# Mutating an antibody against a Bifidobacterium Lar protein

The target is a Lar family restriction alleviation protein from Bifidobacterium.

Target sequence: MSFHLAPCPFCGKPVRLVYDNTVNGTCYGISHKPDECSILPTVWGASDIKADTIVRCWNQRYGVANLLREKGEDELADEMAFLG

Starting antibody Fv, numbered sequentially along each chain: VH: QVQLQESGPGLVKPSETLSLTCTVSGGSVSNSDYYWGWIRQPPGKGLEWIGSIYYSGDADYNPSLKSRVTISVDTSKNQFSLKMNSMTAADTAVYYCARLKTALDENVVAAINLYFDYWGQGTLVTVSS VL: QSALTQPPSVSGAPGQRVAISCTGSSADPDRRPDIHWYQQLPRTAPKLLIYGNSKRPSGVPDRFSGSQSGTSASLVITGLQPEDEADYFCQSSDRDLWTEVFGTGTKVTVL

Predicted complex (target, then binder):
């Protein structure tokens, strides 16, 4: 089963899993298409962090879920906490 | 084994629009593991990436060409297409379609570090009055 | 298009070793993209030769090898054969621009 990346929580646009070759090994991160996001949030791992860990971290939406709980939307909050 | 075949006119007048289609056989354009790309090569010159598309319809373009290029995918016909407006003599080239694949062994869609693993045979497009 | 820089030509006699460099802009050694290589025989489409810096697809002879060191990549052909006379291109993805970049191309001549 392929892992999917949730859209950026700020601009709503798709993002990509990227990597750099480093002297200590491969490091994975999240890249935005240029000129589509004002905030450009990202997650990058050290060289021992696997790609699926980066994907799981990126798909977390706990801030939105907490706001939904404050509005009494607990079931929707549970669905939004993790989009992966 | 996947095969790609370009089709379209070989002659285009200046200022007109080029339309090319790439027909995919032995595989599906809807496969989430791949991107689909257009590359051109002026006679005697190097390779220039024009753009690529994912089966969702999301496309990326060479910034120098972006204002006049549109790439689309038709999953029902197993095809993807190139439209390039405002053709000039400088656009005379062999146009190739190709499949792009990630070098990662991970099972993650929408990754990068892409390479062109299968190419069409190319089609010469001449821009002339 | 801005491209990866390759020597315009290299040559060797049959049986010799030739190397083709592929050099990007002044790049951080901790931000190196993968480099891929293509062979283009005369009047044919390019064909994948090396991917992921050093991996050979099925059917590519082991006399073709690729490597990356520092800010440069290299394709090496050992035991040069007359049928290796072709143009060779490197290519990488730009993870910030979401673009694909081909090298300037190298003509290999077998003497």
């Amino acid at each position: 089963m392929s892992f999917h990346l949730a859209p950026c929580p700020f601009c709503g646009k798709p993002v990509r899993l990227v990597y750099d070759n480093t002297v200590n090994g491969t490091c994975y991160g999240i890249s935005h298409k240029p000129d589509e996001c004002s905030i450009l949030p990202t997650v990058w791992g050290a060289s021992d962090i696997k790609a699926d860990t980066i994907v799981r971290c990126w798909n977390q939406r706990y801030g939105v879920a907490n706001l939904l709980r404050e509005k009494g939307e607990d079931e929707l909050a549970d669905e939004m906490a993790f989009l992966g | 084994q996947v095969q790609l075949q370009e089709s379209g006119p070989g002659l285009v007048k200046p200022s007109e629009t080029l339309s090319l289609t790439c027909t995919v056989s032995g595989g599906s354009v809807s496969n989430s593991d791949y991107y689909w790309g257009w590359i051109r090569q002026p006679p005697g010159k190097g390779l220039e990436w024009i753009g690529s598309i994912y089966y969702s319809g999301d496309a990326d373009y060479n910034p120098s060409l972006k204002s006049r290029v549109t790439i689309s995918v038709d999953t029902s016909k197993n095809q993807f297409s190139l439209k390039m407006n405002s053709m000039t003599a400088a656009d005379t080239a062999v146009y190739y379609c190709a499949r792009l694949k990630t070098a990662l062994d991970e099972n993650v869609v929408a990754a990068i570090n892409l390479y062109f693993d299968y190419w069409g045979q190319g089609t010469l497009v001449t821009v002339s009055s | 298009q801005s491209a990866l820089t390759q020597p315009p030509s290299v040559s060797g006699a049959p049986g010799q070793r030739v190397a083709i460099s592929c050099t990007g802009s002044s790049a951080d050694p901790d931000r190196r993209p993968d480099i891929h290589w293509y062979q283009q025989l005369p009047r044919t489409a390019p064909k994948l030769l090396i991917y992921g810096n050093s991996k050979r697809p099925s059917g590519v002879p082991d006399r073709f090898s690729g490597s990356q060191s520092g800010t440069s990549a290299s394709l090496v052909i050992t035991g040069l054969q007359p049928e290796d006379e072709a143009d060779y291109f490197c290519q990488s993805s730009d993870r910030d621009l979401w673009t694909e970049v081909f090298g300037t191309g190298t003509k290999v001549t077998v003497l």

Every structure and outcome here comes from computation rather than measurement.

## Step 1: heavy A110E

Heavy Ala110, in CDR-H3, forms a backbone-to-backbone hydrogen bond with target Leu17. In this binder, A110E does not appreciably alter predicted binding, so the starting design remains the parent sequence, the best so far.

Glutamate keeps that bond, packs against target His4, Leu5 and Arg16, and hydrogen-bonds to His4 and the Leu5 backbone. The cost of partly burying a charge may cancel these additions.

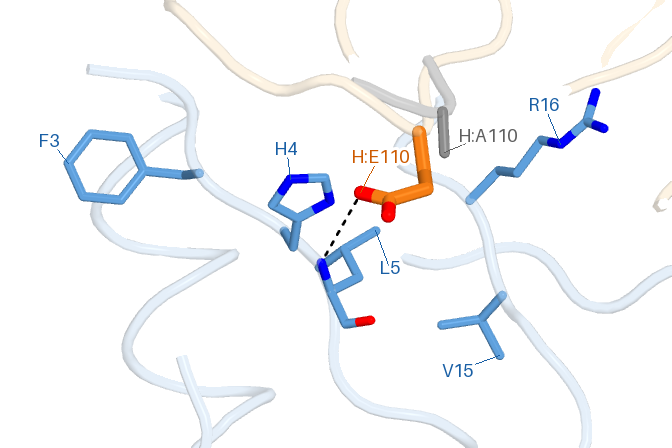
Heavy A110E, with the old side chain gray, the new one orange, and target Phe3, His4, Leu5, Val15 and Arg16 blue. Dashes in these pictures mark polar contacts in a single prediction; some don't hold up in repeat predictions, and the text doesn't count them.

## Step 2: heavy D60E

Heavy Asp60, in CDR-H2, forms salt bridges with target Arg16 and Lys33. The computed verdict on D60E is essentially unchanged binding, and the parent sequence stays.

The longer acid loses Arg16 but keeps the Lys33 bridge and packs against that lysine, which may compensate.

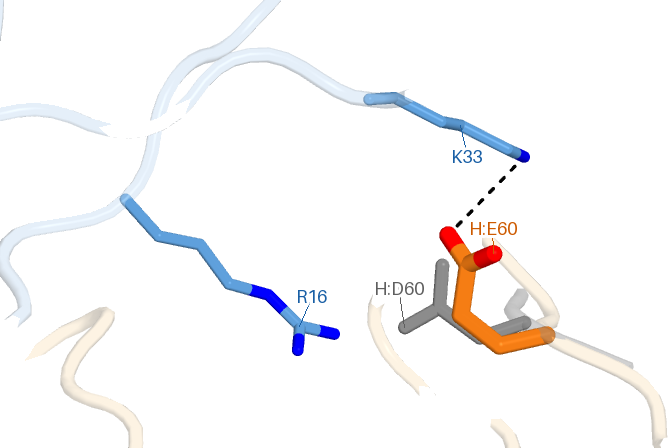
Heavy D60E with target Arg16 and Lys33.

## Step 3: heavy D60R + light R95L

This step reverses the charge of heavy Asp60 and replaces light Arg95 in CDR-L3. That arginine rests on target Val18 and Trp44, forms a salt bridge with Asp20 and bonds through its backbone to Ser31. When both mutations enter the parent sequence, predicted binding is greatly weakened, and neither is kept.

The variant cannot be placed reliably on the target. Lost charge pairing is a plausible cause at either site.

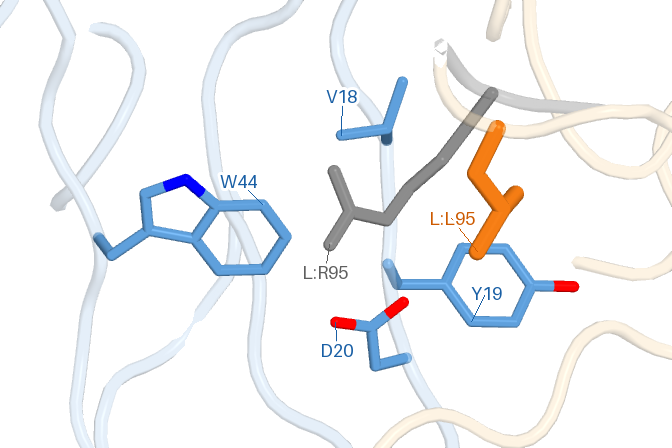
Light R95L, overlaid on the earlier design's pose, with target Val18, Tyr19, Asp20 and Trp44.

## Step 4: heavy N113E

Heavy Asn113, in CDR-H3, lies against target Tyr19 and hydrogen-bonds to it. If N113E is introduced, the prediction is impaired binding, so asparagine stays.

Glutamate still touches Tyr19 but loses the hydrogen bond, and CDR-L1 loses bonds to the backbone of target Asn21 and Val23. A short, neutral amide seems to fit better here.

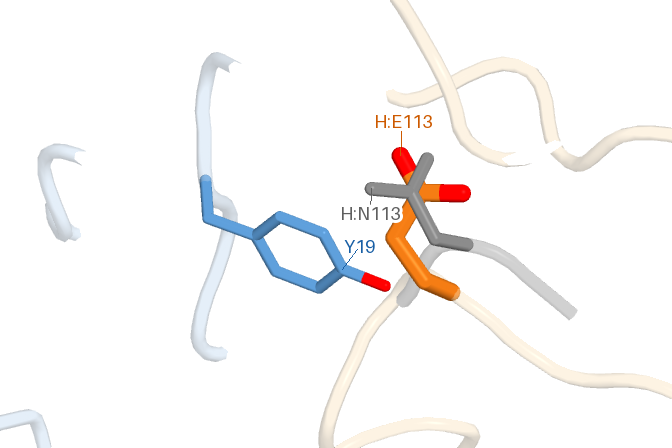
Heavy N113E with target Tyr19.

## Step 5: heavy L104T

Heavy Leu104, in CDR-H3, also leans on target Tyr19. The computed binding call for L104T is no real change, and the parent sequence stands.

Threonine only grazes target Tyr19 and Tyr28, suggesting that the leucine's hydrophobic contact contributes little.

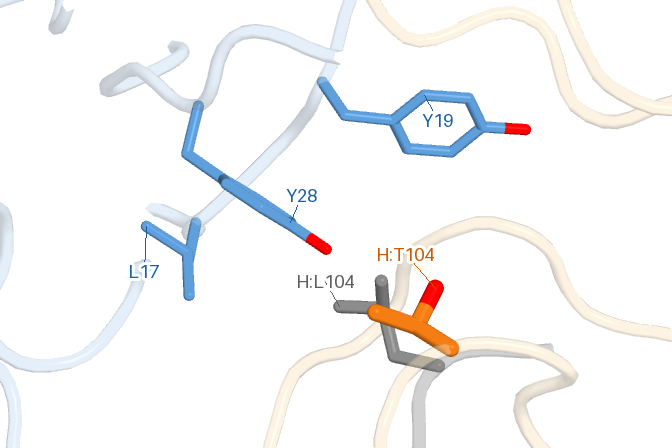
Heavy L104T with target Leu17, Tyr19 and Tyr28.

## Step 6: heavy N107S + light R95K

Heavy Asn107, in CDR-H3, pairs backbones with target Phe3, while light Arg95 bridges to target Asp20. N107S + R95K leaves the predicted hold on the target about as it was, and is not adopted.

Serine keeps the backbone bond and touches target Ser2. Lysine preserves the salt bridge and the packing against target Val18 and Trp44, so either long, positive side chain appears adequate.

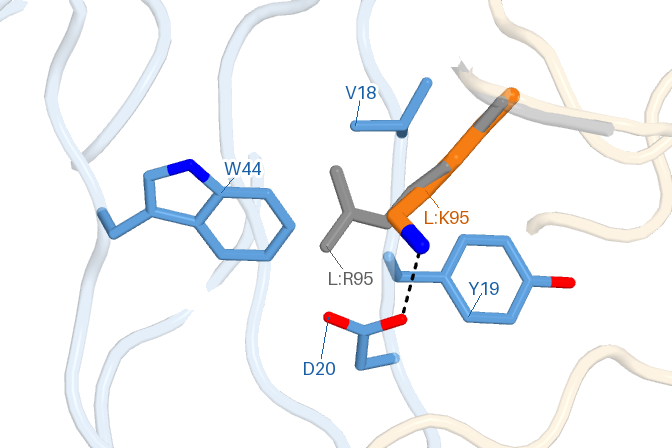
Light R95K with target Val18, Tyr19, Asp20 and Trp44.

## Step 7: light R31K

Light Arg31, in CDR-L1, lies against target Asp20 and forms a salt bridge with it. In this binder, R31K reduces predicted binding and is dropped.

Lysine scarcely reaches Asp20, and light Asp30 loses its bond to the target Val23 backbone. Charge alone seems insufficient without arginine's reach and broad guanidinium group.

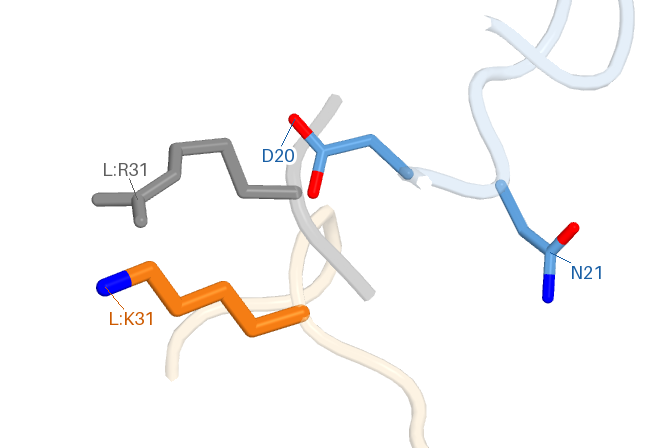
Light R31K with target Asp20 and Asn21.

## Step 8: light R31S

The same partner of target Asp20 now becomes a small, neutral serine. The verdict on R31S is reduced predicted binding, so arginine remains.

The salt bridge disappears, and neighboring light residues lose contacts with target Asn21, Thr22 and Val23. Arginine may help hold this whole loop in place.

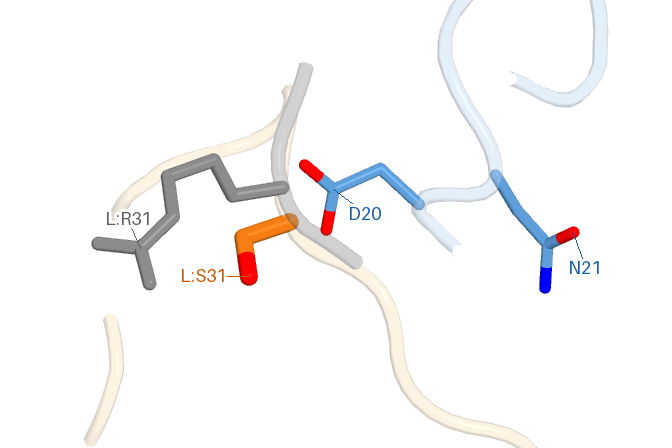
Light R31S with target Asp20 and Asn21.

## Step 9: heavy N107R + heavy A110S

Heavy Asn107 and Ala110 pair backbones with target Phe3 and Leu17, respectively. When N107R + A110S is introduced, modelled binding is left essentially unchanged, and the parent sequence is retained.

Both bonds survive, and serine adds packing against target Arg16. These positions probably tolerate substitution because their bonds use main-chain atoms.

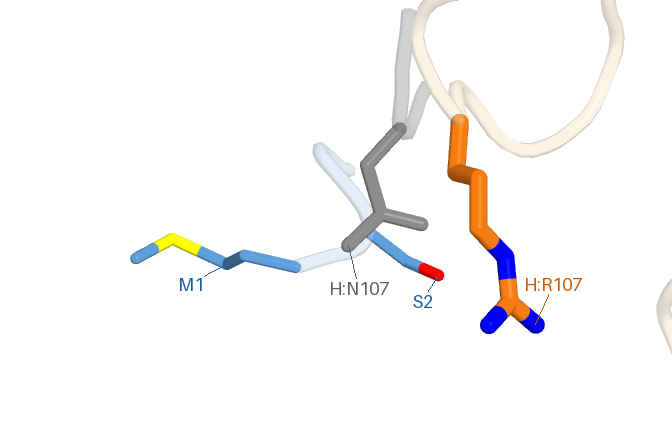
Heavy N107R with target Met1 and Ser2.

## Step 10: light P29S + light D30S

In CDR-L1, light Pro29 brushes target Asn21, Thr22 and Val23, while light Asp30 rests on Thr22 and bonds to the Val23 backbone. If both become serine, the computed verdict is impaired binding, and the pair is discarded.

Light Ser29 makes no lasting contact, and Ser30 only skims the target. The lost bond or the loss of proline's rigidity could be responsible.

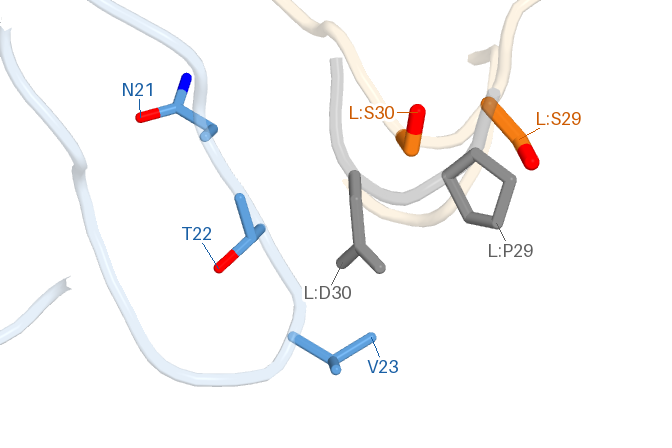
Light P29S + D30S with target Asn21, Thr22 and Val23.

## Step 11: heavy V109N + light R31N

Heavy Val109, in CDR-H3, pairs backbones with target Phe3 and touches His4, while light Arg31 bridges to target Asp20. The predicted binding call for V109N + R31N is a loss, so neither is kept.

Heavy Asn109 retains only faint contacts, and light Asn31 touches Asp20 without a salt bridge. Losing that bridge may be enough, as in steps 7 and 8, leaving the effect of V109N uncertain.

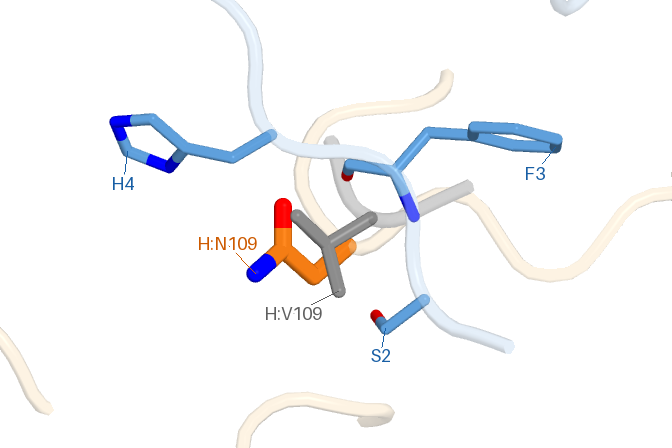
Heavy V109N with target Ser2, Phe3 and His4.

## Step 12: heavy I112F

Heavy Ile112, in CDR-H3, pairs backbones with target Leu17 and sits against Val18. I112F leaves the predicted hold on the target tighter, and this variant becomes the parent sequence.

Phenylalanine keeps the backbone bond but packs against target Arg16 instead. Light Arg32 and Trp98 gain packing with target Asn21 and Pro34, respectively. Aromatic rings interact favorably with arginine, which may explain the gain.

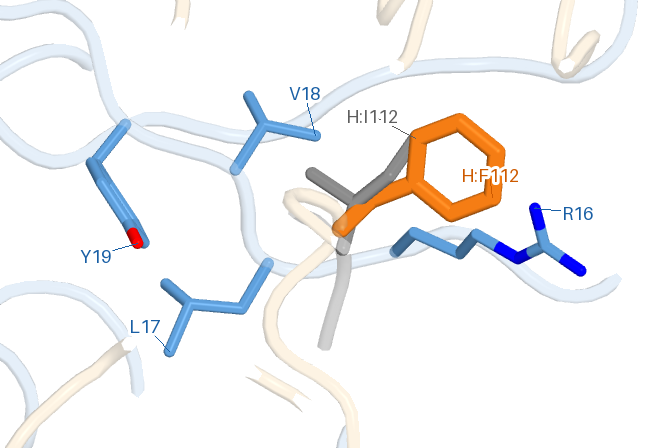
Heavy I112F with target Arg16, Leu17, Val18 and Tyr19.

## Step 13: heavy A110S + heavy N113V

In the new parent sequence, heavy Ala110 grazes target Arg16 and Leu17, and heavy Asn113 rests on target Tyr19. In this binder, A110S + N113V reduces predicted binding and is set aside.

Neither new residue holds a stable contact, and heavy Phe112 loses its bond to Leu17. Since A110S is tolerated in step 9, the branched valine is the likelier cause, though it is not tested alone.

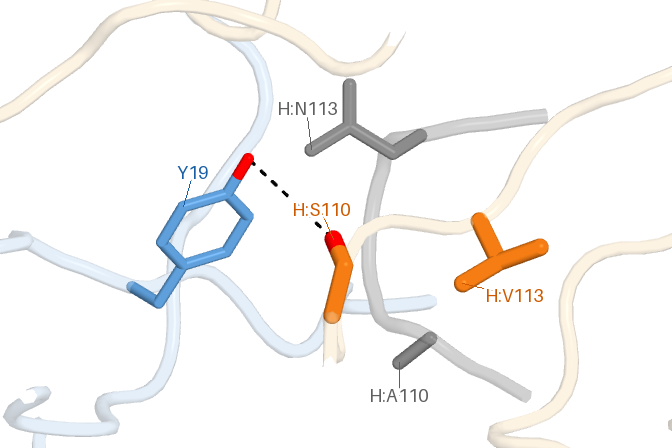
Heavy A110S + N113V with target Tyr19, the old binder overlaid on the new pose.

## Step 14: heavy V108A + light R32T

Heavy Val108, in CDR-H3, packs against target Phe3 and Leu17. Light Arg32, in CDR-L1, touches target Asn21, bonds to it through its own backbone, and also bonds to the Thr22 backbone. The computed verdict on V108A + R32T is improved binding, and both join I112F in the parent sequence.

Alanine pairs backbones with target Met1, and threonine keeps the Asn21 bonds. Heavy Asp105 now packs against target Tyr19 and Tyr28 and hydrogen-bonds to the latter, although some light chain contacts disappear. Smaller side chains may let the loops settle differently, but neither mutation can be credited alone.

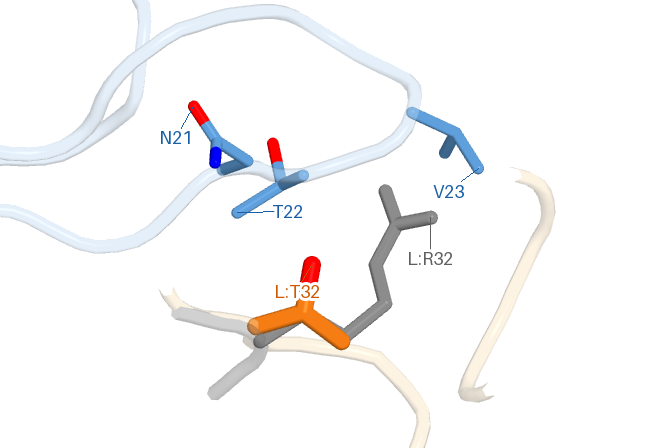
Light R32T with target Asn21, Thr22 and Val23.

## Step 15: heavy Y35F + light D30N

Heavy Tyr35, in CDR-H1, now only brushes target Arg16, as light Asp30 does target Asn21 and Thr22. When Y35F + D30N enters the parent sequence, predicted binding is weakened, so the pair is dropped.

Both replacements keep those faint contacts, while heavy Asp105 loses its packing against target Tyr19. The contacts do not clearly explain the result.

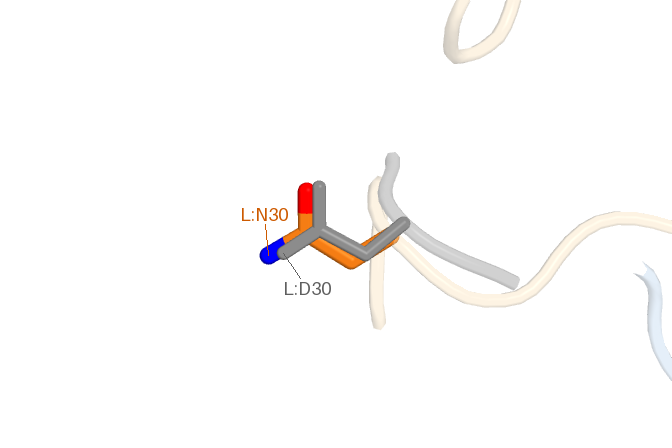
Light D30N, with no target residue near enough to draw.

## Step 16: heavy N113E

This mutation returns in the current parent sequence, where heavy Asn113 both touches and hydrogen-bonds to target Tyr19. If N113E is introduced here, the prediction is severely impaired binding, and asparagine is retained.

Glutamate finds no stable contact, the pose shifts, and heavy Asp105 loses target Tyr19 and Tyr28. The penalty may exceed that in step 4 because these newer contacts also depend on the asparagine.

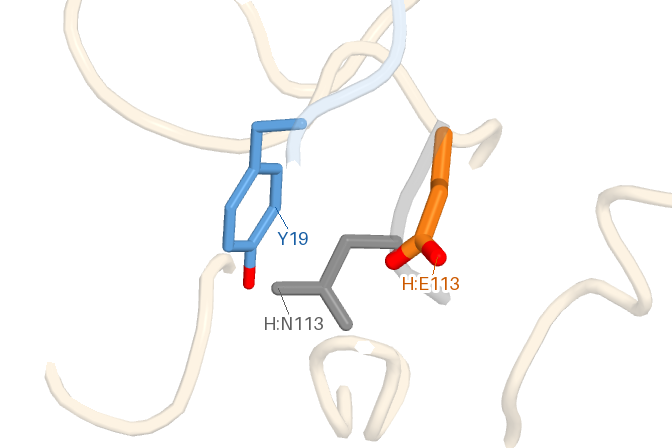
Heavy N113E with target Tyr19.

## Step 17: light T32N + light W98D

Light Thr32 bonds through its backbone to target Asn21. Light Trp98, in CDR-L3, spreads across target Val15, Arg16, Ser31, His32 and Lys33 and hydrogen-bonds to Ser31. The predicted binding call for T32N + W98D is a large loss, and neither is kept.

No reliable pose emerges. A small acid probably cannot replace tryptophan's broad surface, although T32N may also contribute.

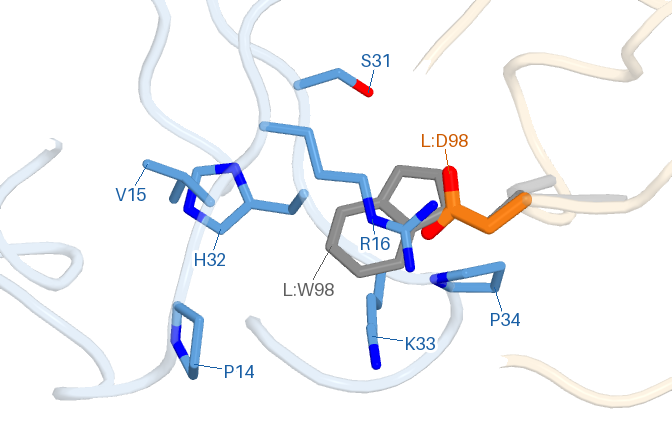
Light W98D with target Pro14, Val15, Arg16, Ser31, His32, Lys33 and Pro34.

## What this target wants from a binder

The best design carries heavy V108A + heavy I112F + light R32T. It is predicted to bind far better than the starting antibody, with moderate confidence in the modelled interface.

Final sequence: VH: QVQLQESGPGLVKPSETLSLTCTVSGGSVSNSDYYWGWIRQPPGKGLEWIGSIYYSGDADYNPSLKSRVTISVDTSKNQFSLKMNSMTAADTAVYYCARLKTALDENAVAAFNLYFDYWGQGTLVTVSS VL: QSALTQPPSVSGAPGQRVAISCTGSSADPDRTPDIHWYQQLPRTAPKLLIYGNSKRPSGVPDRFSGSQSGTSASLVITGLQPEDEADYFCQSSDRDLWTEVFGTGTKVTVL

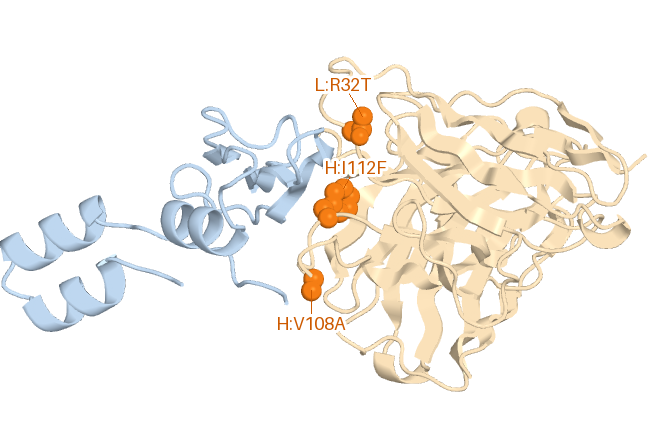
The final complex, with the target pale blue, the binder pale orange and the mutated side chains as orange spheres.

The predictions favor a binder that grips the target stretch from Arg16 to Asn21. On the heavy chain, that means an aromatic ring at 112 against target Arg16, asparagine at 113 against target Tyr19, and probably an acid at 60 facing target Lys33. On the light chain, they favor arginine at 31 and a long, positive side chain at 95 around target Asp20, with tryptophan at 98 covering the neighboring surface. Heavy Ala108 and light Thr32, both bonding through their backbones, are favored as a pair.

Heavy 104, 107 and 110 appear tolerant in the starting design. The predictions argue against replacing light Arg31, even with lysine, or putting glutamate at heavy 113. Evidence from paired mutations also discourages disrupting the charges at heavy 60 and light 95, altering light Pro29 and Asp30, or giving up light Trp98.